# A minibinder against a lipocalin-like protein

The target is a lipocalin-like domain-containing protein from Chitinophagaceae.

Target sequence: MKNLFRKTSYVLLIPVVFLLSFAKNAERTNFSGDWKLNESKSELGDFSGFVARSLKVEQKENAITITRTTPGFNGGDPVTSSVSLSYDGKITESEGFGGSKRKTTAKWSDDGLTLTVNNTITFERDGQTNEFKSTETWTLKDGLLSIVTYSNSPRGETTTKAIYTH

Starting minibinder: DRLADAIERLVIAGAMFGDSEALDRSLRRIVDENPDETERLLDSEDDPEYATYAFILRDWLESQ

Structure prediction before any mutation:
Amino acid sequence: MKNLFRKTSYVLLIPVVFLLSFAKNAERTNFSGDWKLNESKSELGDFSGFVARSLKVEQKENAITITRTTPGFNGGDPVTSSVSLSYDGKITESEGFGGSKRKTTAKWSDDGLTLTVNNTITFERDGQTNEFKSTETWTLKDGLLSIVTYSNSPRGETTTKAIYTH
Amino acid sequence: DRLADAIERLVIAGAMFGDSEALDRSLRRIVDENPDETERLLDSEDDPEYATYAFILRDWLESQ
Repeated sequence: MKNLFRKTSYVLLIPVVFLLSFAKNAERTNFSGDWKLNESKSELGDFSGFVARSLKVEQKENAITITRTTPGFNGGDPVTSSVSLSYDGKITESEGFGGSKRKTTAKWSDDGLTLTVNNTITFERDGQTNEFKSTETWTLKDGLLSIVTYSNSPRGETTTKAIYTH
Repeated sequence: DRLADAIERLVIAGAMFGDSEALDRSLRRIVDENPDETERLLDSEDDPEYATYAFILRDWLESQ
């Protein structure tokens, strides 16, 4: 009956590792949760039909996983997509709109209050390119998730504010 | 011009929100419903006002 001693030692090691992980996350805003868009608090302009109606956010020590559900158009089914972003400035590559290439990075502010997500979308054809950039700024205020997105295009600059609630 | 405005909004949304499948379906619907405007925009690659959107539309059509 000596197997109990090994199992007890294993159990004790798990709590220690878990506590160290909590200590590293104490300085950062926790965006984890199931979020729903609050349109009346949002400032979306002409983009309301494109903004995710719900988010599932799974924030971990080294990465954040964001699952977006966007409405379907004209009776179409909603679309759900997911991305995982590390905080170390590593570029995450994905397929963008219209066969474009999307490159995404995420970075925490020094005070841990703000997560910045930078996106670059590149359309390339026959040696010519068109590149579009955006910056998302994530904050939490009064229990509300705020995602402010700045982008530019040949026709000017656009800013939206998407407010999410539990 | 209406199609160019729609493409600009879709590109901005794609850069902002990252959901390419919904945006692709939106553009596919607009193109299918507006064949004459689609042809006119594709023919506008030499017009500085529309060249970017004509480029994007042609690239999108070739990726389908």

All structures and outcomes described here are model predictions, not experimental results.

## The edges of the interface

Following Y53->F, in the binder's helix 4, the complex shows essentially unchanged predicted binding. Tyrosine lies against the target's R155, and phenylalanine keeps that contact while also reaching the target's F132. The hydroxyl appears dispensable, but the substitution is not kept.

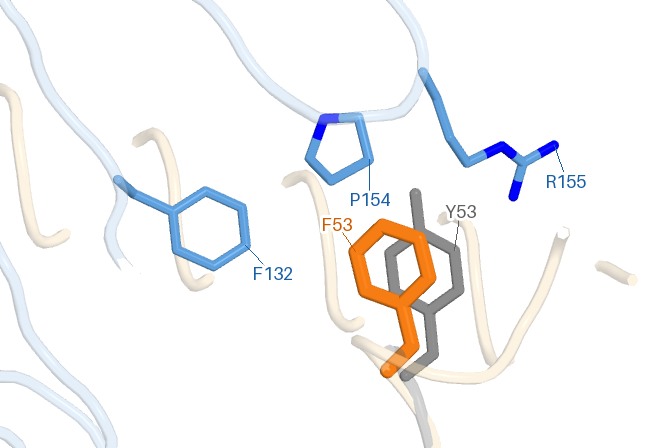
Y53->F beside the target's F132, P154 and R155, with the old side chain gray, the new one orange and target residues blue. Each close-up shows one of several predicted models, with close polar atoms joined by dashes; the discussion ignores those that don't recur across predictions.

Put simply, R9->K + D24->L is predicted to make the binder stick less tightly. In helix 1, lysine preserves arginine's salt bridge to the target's D46 and its packing against F47. In helix 2, leucine still touches the target's F97 but cannot replace aspartate's hydrogen bond to the G98 backbone. The binder's G14 also loses its backbone bond to the target's R102. These polar losses may explain the result, though neither substitution is tested alone, and both are dropped.

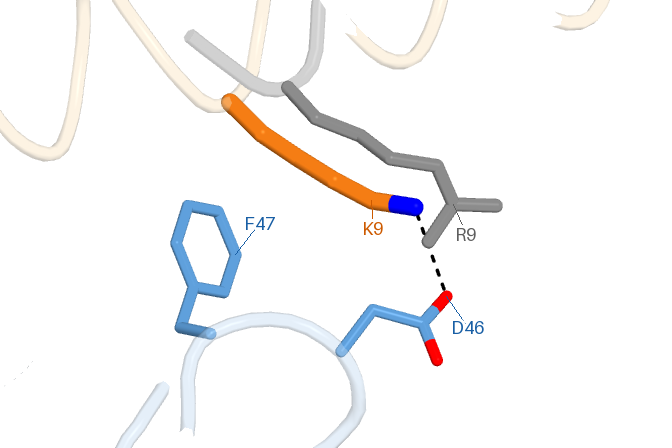
R9->K beside the target's D46 and F47.

The modelled interaction of the D5->Y mutant keeps about the strength of the parent sequence. Early in helix 1, a salt bridge to the target's R155 gives way to a hydrogen bond with its D46. One polar contact may compensate for the other, and D5 stays.

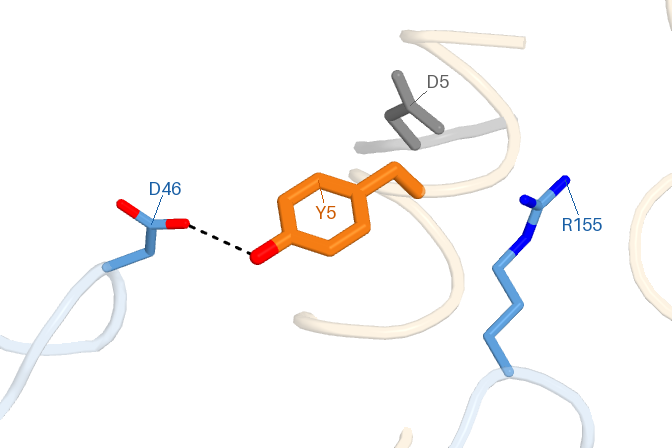
D5->Y with the target's D46 and R155.

Following R25->K, in helix 2, predicted binding is much the same. Arginine donates a hydrogen bond to the backbone of the target's D77, whereas the shorter lysine finds no lasting partner. That bond seems to contribute little, and the parent sequence stands.

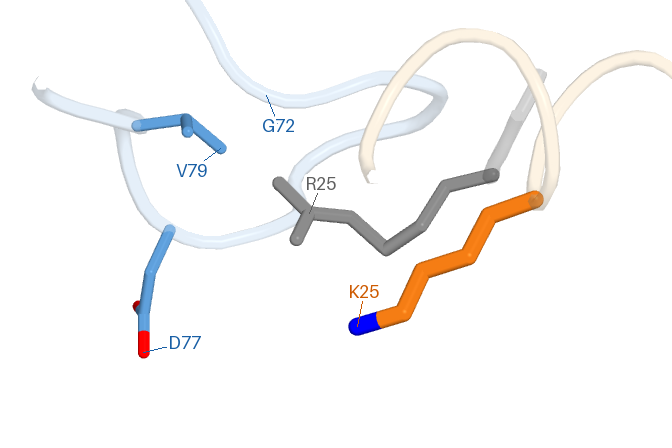
R25->K near the target's G72, D77 and V79.

Put simply, R25->Y + Y50->R is expected to leave the binder sticking about as before. Y25 exchanges the D77 bond for packing against the target's F73. The binder's loop residue Y50 only grazes the target's R155, and its replacement makes no persistent contact. Both positions appear tolerant, and neither substitution is retained.

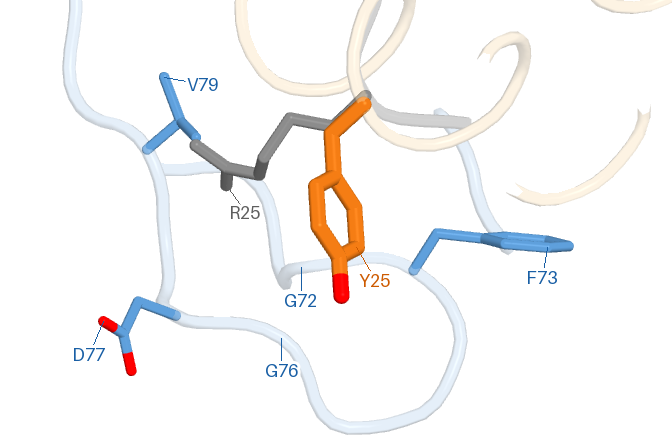
R25->Y near the target's F73, D77 and V79.

## Helix 1 along the target's strands

The modelled interaction of the E8->D mutant gains greatly in strength over the parent sequence. Aspartate keeps the hydrogen bond to the target's S153 and still rests against R155, but gives up glutamate's salt bridge to R155 and its packing on S153. Elsewhere, the binder's A13, M16 and R25 gain contact with the target's F47, S151 and F73, respectively. The shorter side chain may let helix 1 settle more snugly, outweighing the lost ion pair. This mutant becomes the parent sequence.

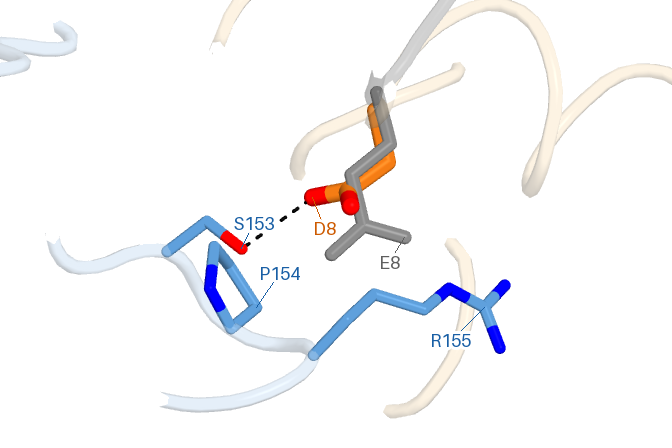
E8->D beside the target's S153, P154 and R155.

Following M16->P, the complex shows severely impaired predicted binding. Methionine spreads its flexible side chain across the target's strand residues T149, S151, T158 and T160. Proline loses this patch and makes only a backbone hydrogen bond to the target's S81, with the binder in a shifted pose. Proline also lacks the amide hydrogen that a helix uses, so distortion may add to the lost packing. M16 stays.

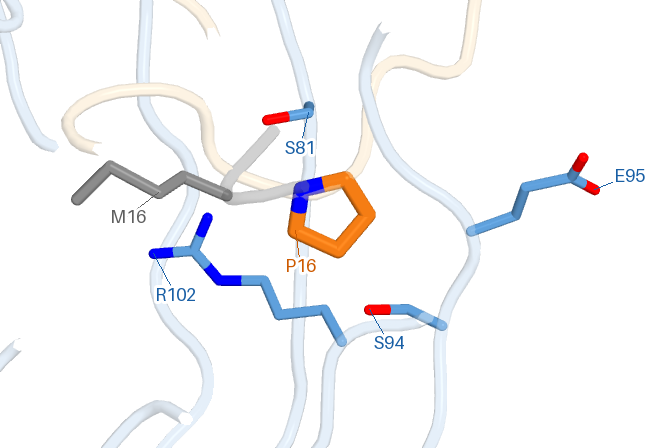
M16->P, with the old binder laid onto the new pose, near the target's S81, S94, E95 and R102.

Put simply, F17->L is predicted to loosen the binder's hold. At the end of helix 1, phenylalanine nestles among the target's loop residues F47, F50 and V51, while its backbone bonds to R68. Leucine retains only the F50 contact. The cluster seems to need the breadth of a ring as well as a nonpolar surface, and F17 is kept.

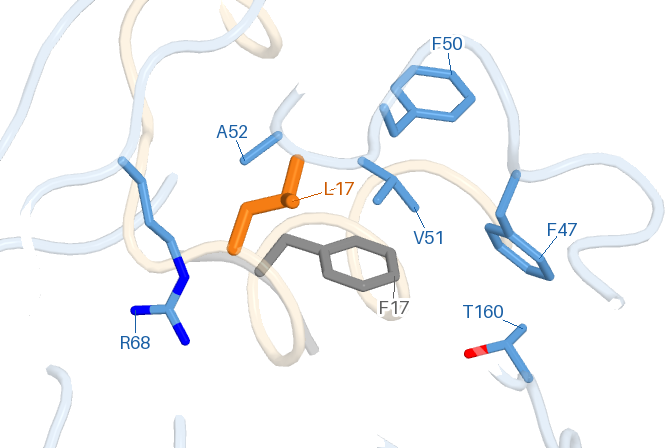
F17->L among the target's F47, F50, V51 and R68.

## The flanking helices and the start of helix 1

The modelled interaction of the I56->V mutant gains strength over the parent sequence. Both side chains pack from helix 4 against the target's F123 and F132, and with valine the binder's D59 also reaches F123. Removing a methylene group may let the helix lie closer to these rings while keeping its nonpolar contact. The substitution is carried forward.

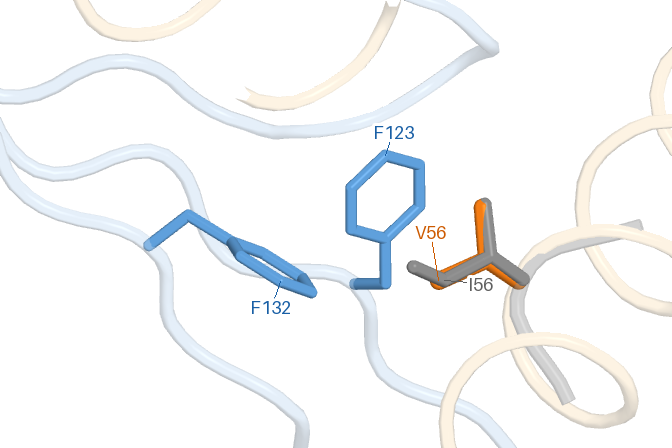
I56->V against the target's F123 and F132.

Following D8->E + A22->L, predicted binding is impaired. Glutamate recovers the salt bridge to the target's R155 and adds a bond to its backbone, while leucine in helix 2 touches the target's F50 and F73, as alanine does. However, the binder's V11 loses the target's F97, and its F17 loses T160. The earlier comparison at position 8 casts suspicion on glutamate, whose extra polar contacts may come at the expense of the helix's fit. The pair is discarded.

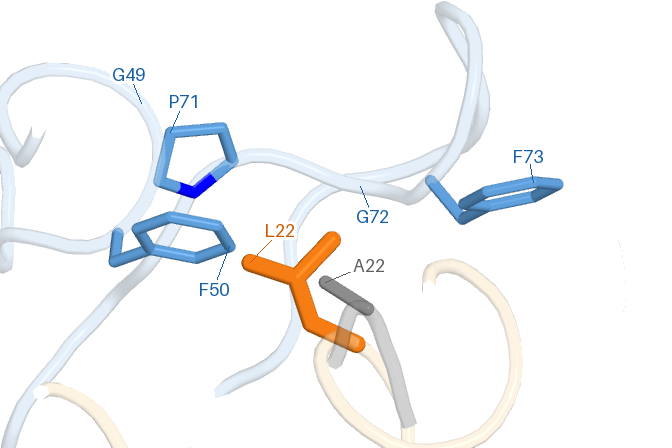
A22->L beside the target's F50, P71 and F73.

Put simply, A4->Y is expected to make the binder stick far less tightly. Alanine, near the start of helix 1, scarcely reaches the target's R155, whereas tyrosine packs against it. Farther along, the binder's V11, F17 and A22 lose the target's F123, T160 and F50, respectively. A bulky ring here may lever the binder away from more valuable contacts, and A4 remains.

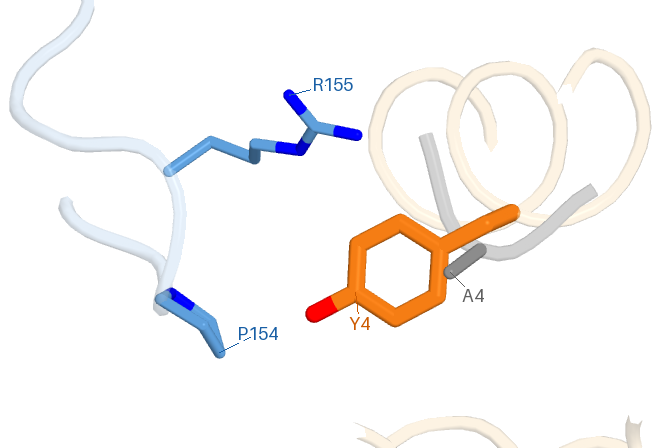
A4->Y next to the target's P154 and R155.

The modelled interaction of the R29->E mutant roughly matches that of the parent sequence. Either side chain rests against the target's F73 from helix 2, probably through its aliphatic stem, so the charge at the tip seems to matter little. The substitution is not adopted.

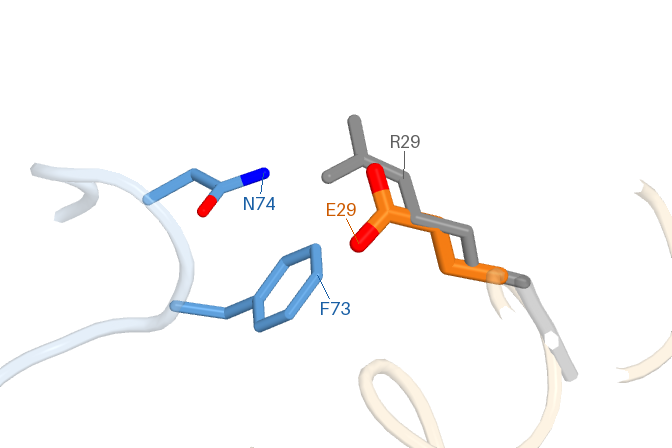
R29->E near the target's F73 and N74.

## The middle of helix 1 and its neighbours

Following R9->F + A15->D, the complex shows sharply impaired predicted binding. The binder's A15 packs against the target's I121 and F132, with backbone hydrogen bonds to R102 and S134. Aspartate keeps only the I121 contact. The pose shifts, and F9 meets the target's F50 and F73, where arginine meets F47. Burying a carboxylate against nonpolar residues is a plausible cause, although this mutant cannot separate the substitutions. Neither is kept.

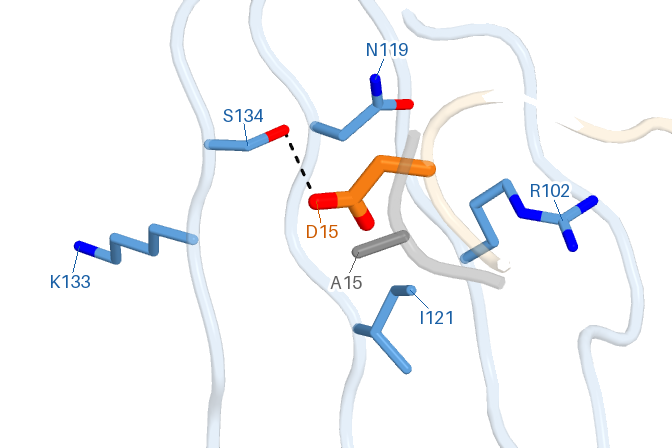
A15->D, with the old binder laid onto the new pose, near the target's R102, N119, I121 and S134.

Put simply, A22->L alone is predicted to leave the binder sticking much as before. Leucine occupies alanine's place against the target's F50 and F73, so there seems to be room for it but no reward. This points to D8->E as the likely liability in the earlier pair. The parent sequence keeps A22.

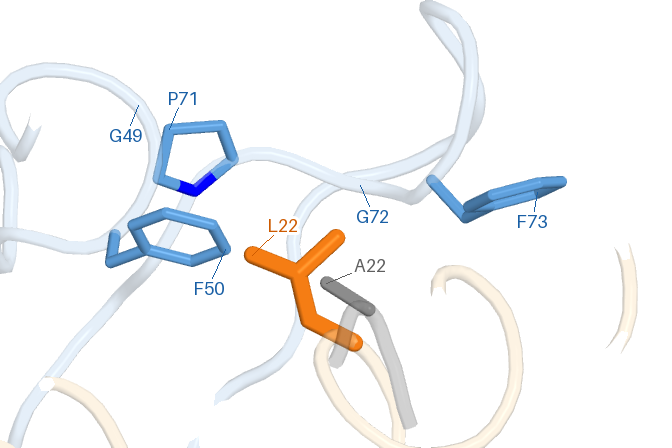
A22->L with the target's G49, F50 and F73.

The modelled interaction of the I12->F + F55->L mutant loses a great deal of strength against the parent sequence. At binder position 12, the ring keeps the target's F47 but trades S153 and T158 for T149, S151 and T160, possibly crowding the binder's M16, which loses S151. In helix 4, F55 covers the target's F123, E124, R125, Q128 and N130, whereas leucine merely brushes the last two. Either crowding or lost coverage could be responsible, and both substitutions are dropped.

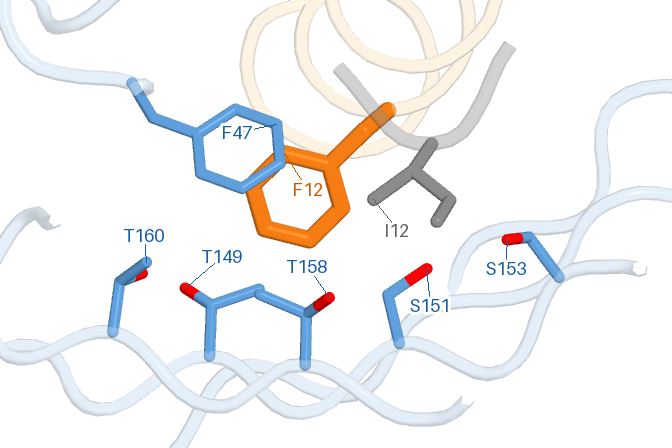
I12->F among the target's F47, T149, S151, S153, T158 and T160.

Following R9->F + A15->V, the complex shows improved predicted binding. F9 extends arginine's contact with the target's F47 to D46 and F50. V15 preserves the backbone bonds to the target's R102 and S134 and the packing on I121 and F132, and adds packing against N119, K133 and S134. Since F9 is also present in the much weaker D15 mutant, the difference between the two lies at position 15, where valine probably fills a space that suits a charge poorly. How much F9 contributes is unresolved. Both substitutions enter the parent sequence.

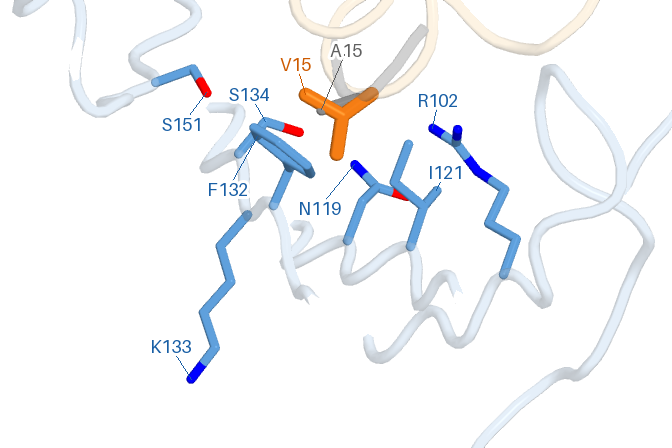
A15->V among the target's R102, N119, I121, F132, K133 and S134.

Put simply, V15->S + E49->S is expected to weaken the binder's grip. S15 keeps the backbone hydrogen bonds but loses all of valine's packing, and the binder's I12 and M16 both lose the target's T158. Loop position 49 of the binder hardly contacts the target's R155 in either form. The small, polar serine at 15 is therefore the likelier cause, though it is not tested alone. The pair is not kept.

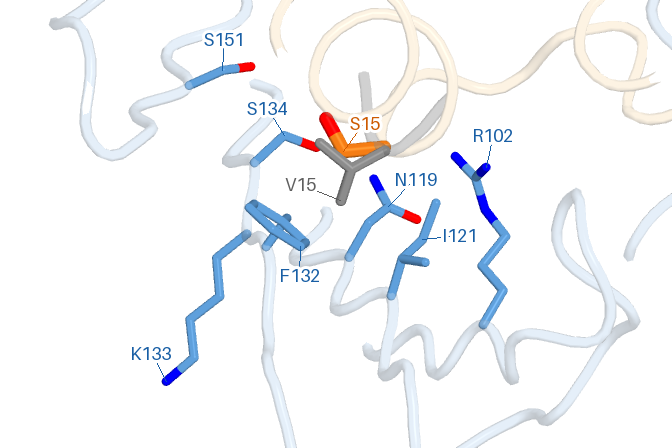
V15->S with the target's R102, N119, I121, F132 and S134.

## The interface as a whole

The best design overall carries E8->D + R9->F + A15->V + I56->V and is predicted to bind far better than the starting minibinder.

Final sequence: DRLADAIDFLVIAGVMFGDSEALDRSLRRIVDENPDETERLLDSEDDPEYATYAFVLRDWLESQ

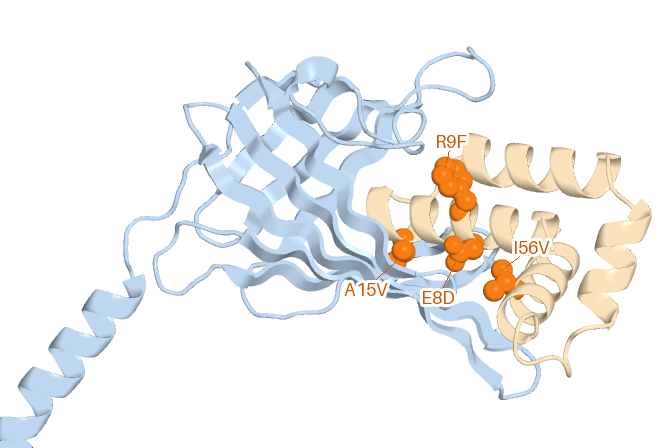
The final complex, with the target pale blue, the binder pale orange and side chains that differ from the start shown as orange spheres.

The predictions favor a closely fitted, largely nonpolar helix 1. Binder position 15 is best served by a compact hydrophobic side chain such as valine, facing the target's I121 and F132 with its backbone bonded to R102 and S134. The binder's I12 and M16 cover the strand surface around the target's S151 and T158. A ring is favored at binder position 17, and accommodated at 9, against the target's F47 and F50. At position 8, the short aspartate bonded to the target's S153 is preferred over glutamate, despite glutamate's salt bridge.

On helix 4, the predictions favor valine at 56 against the target's F123 and F132, and support keeping the broad ring of F55. Binder positions 5, 22, 25, 29, 50 and 53 tolerate the substitutions tried. The features to avoid are a bulky ring at 4, proline at 16, a smaller aliphatic residue at 17, a charged or probably even a small polar residue at 15, and the pairs R9->K + D24->L and I12->F + F55->L. In these models, an added contact at the rim is worth little if it disturbs the seating of helix 1.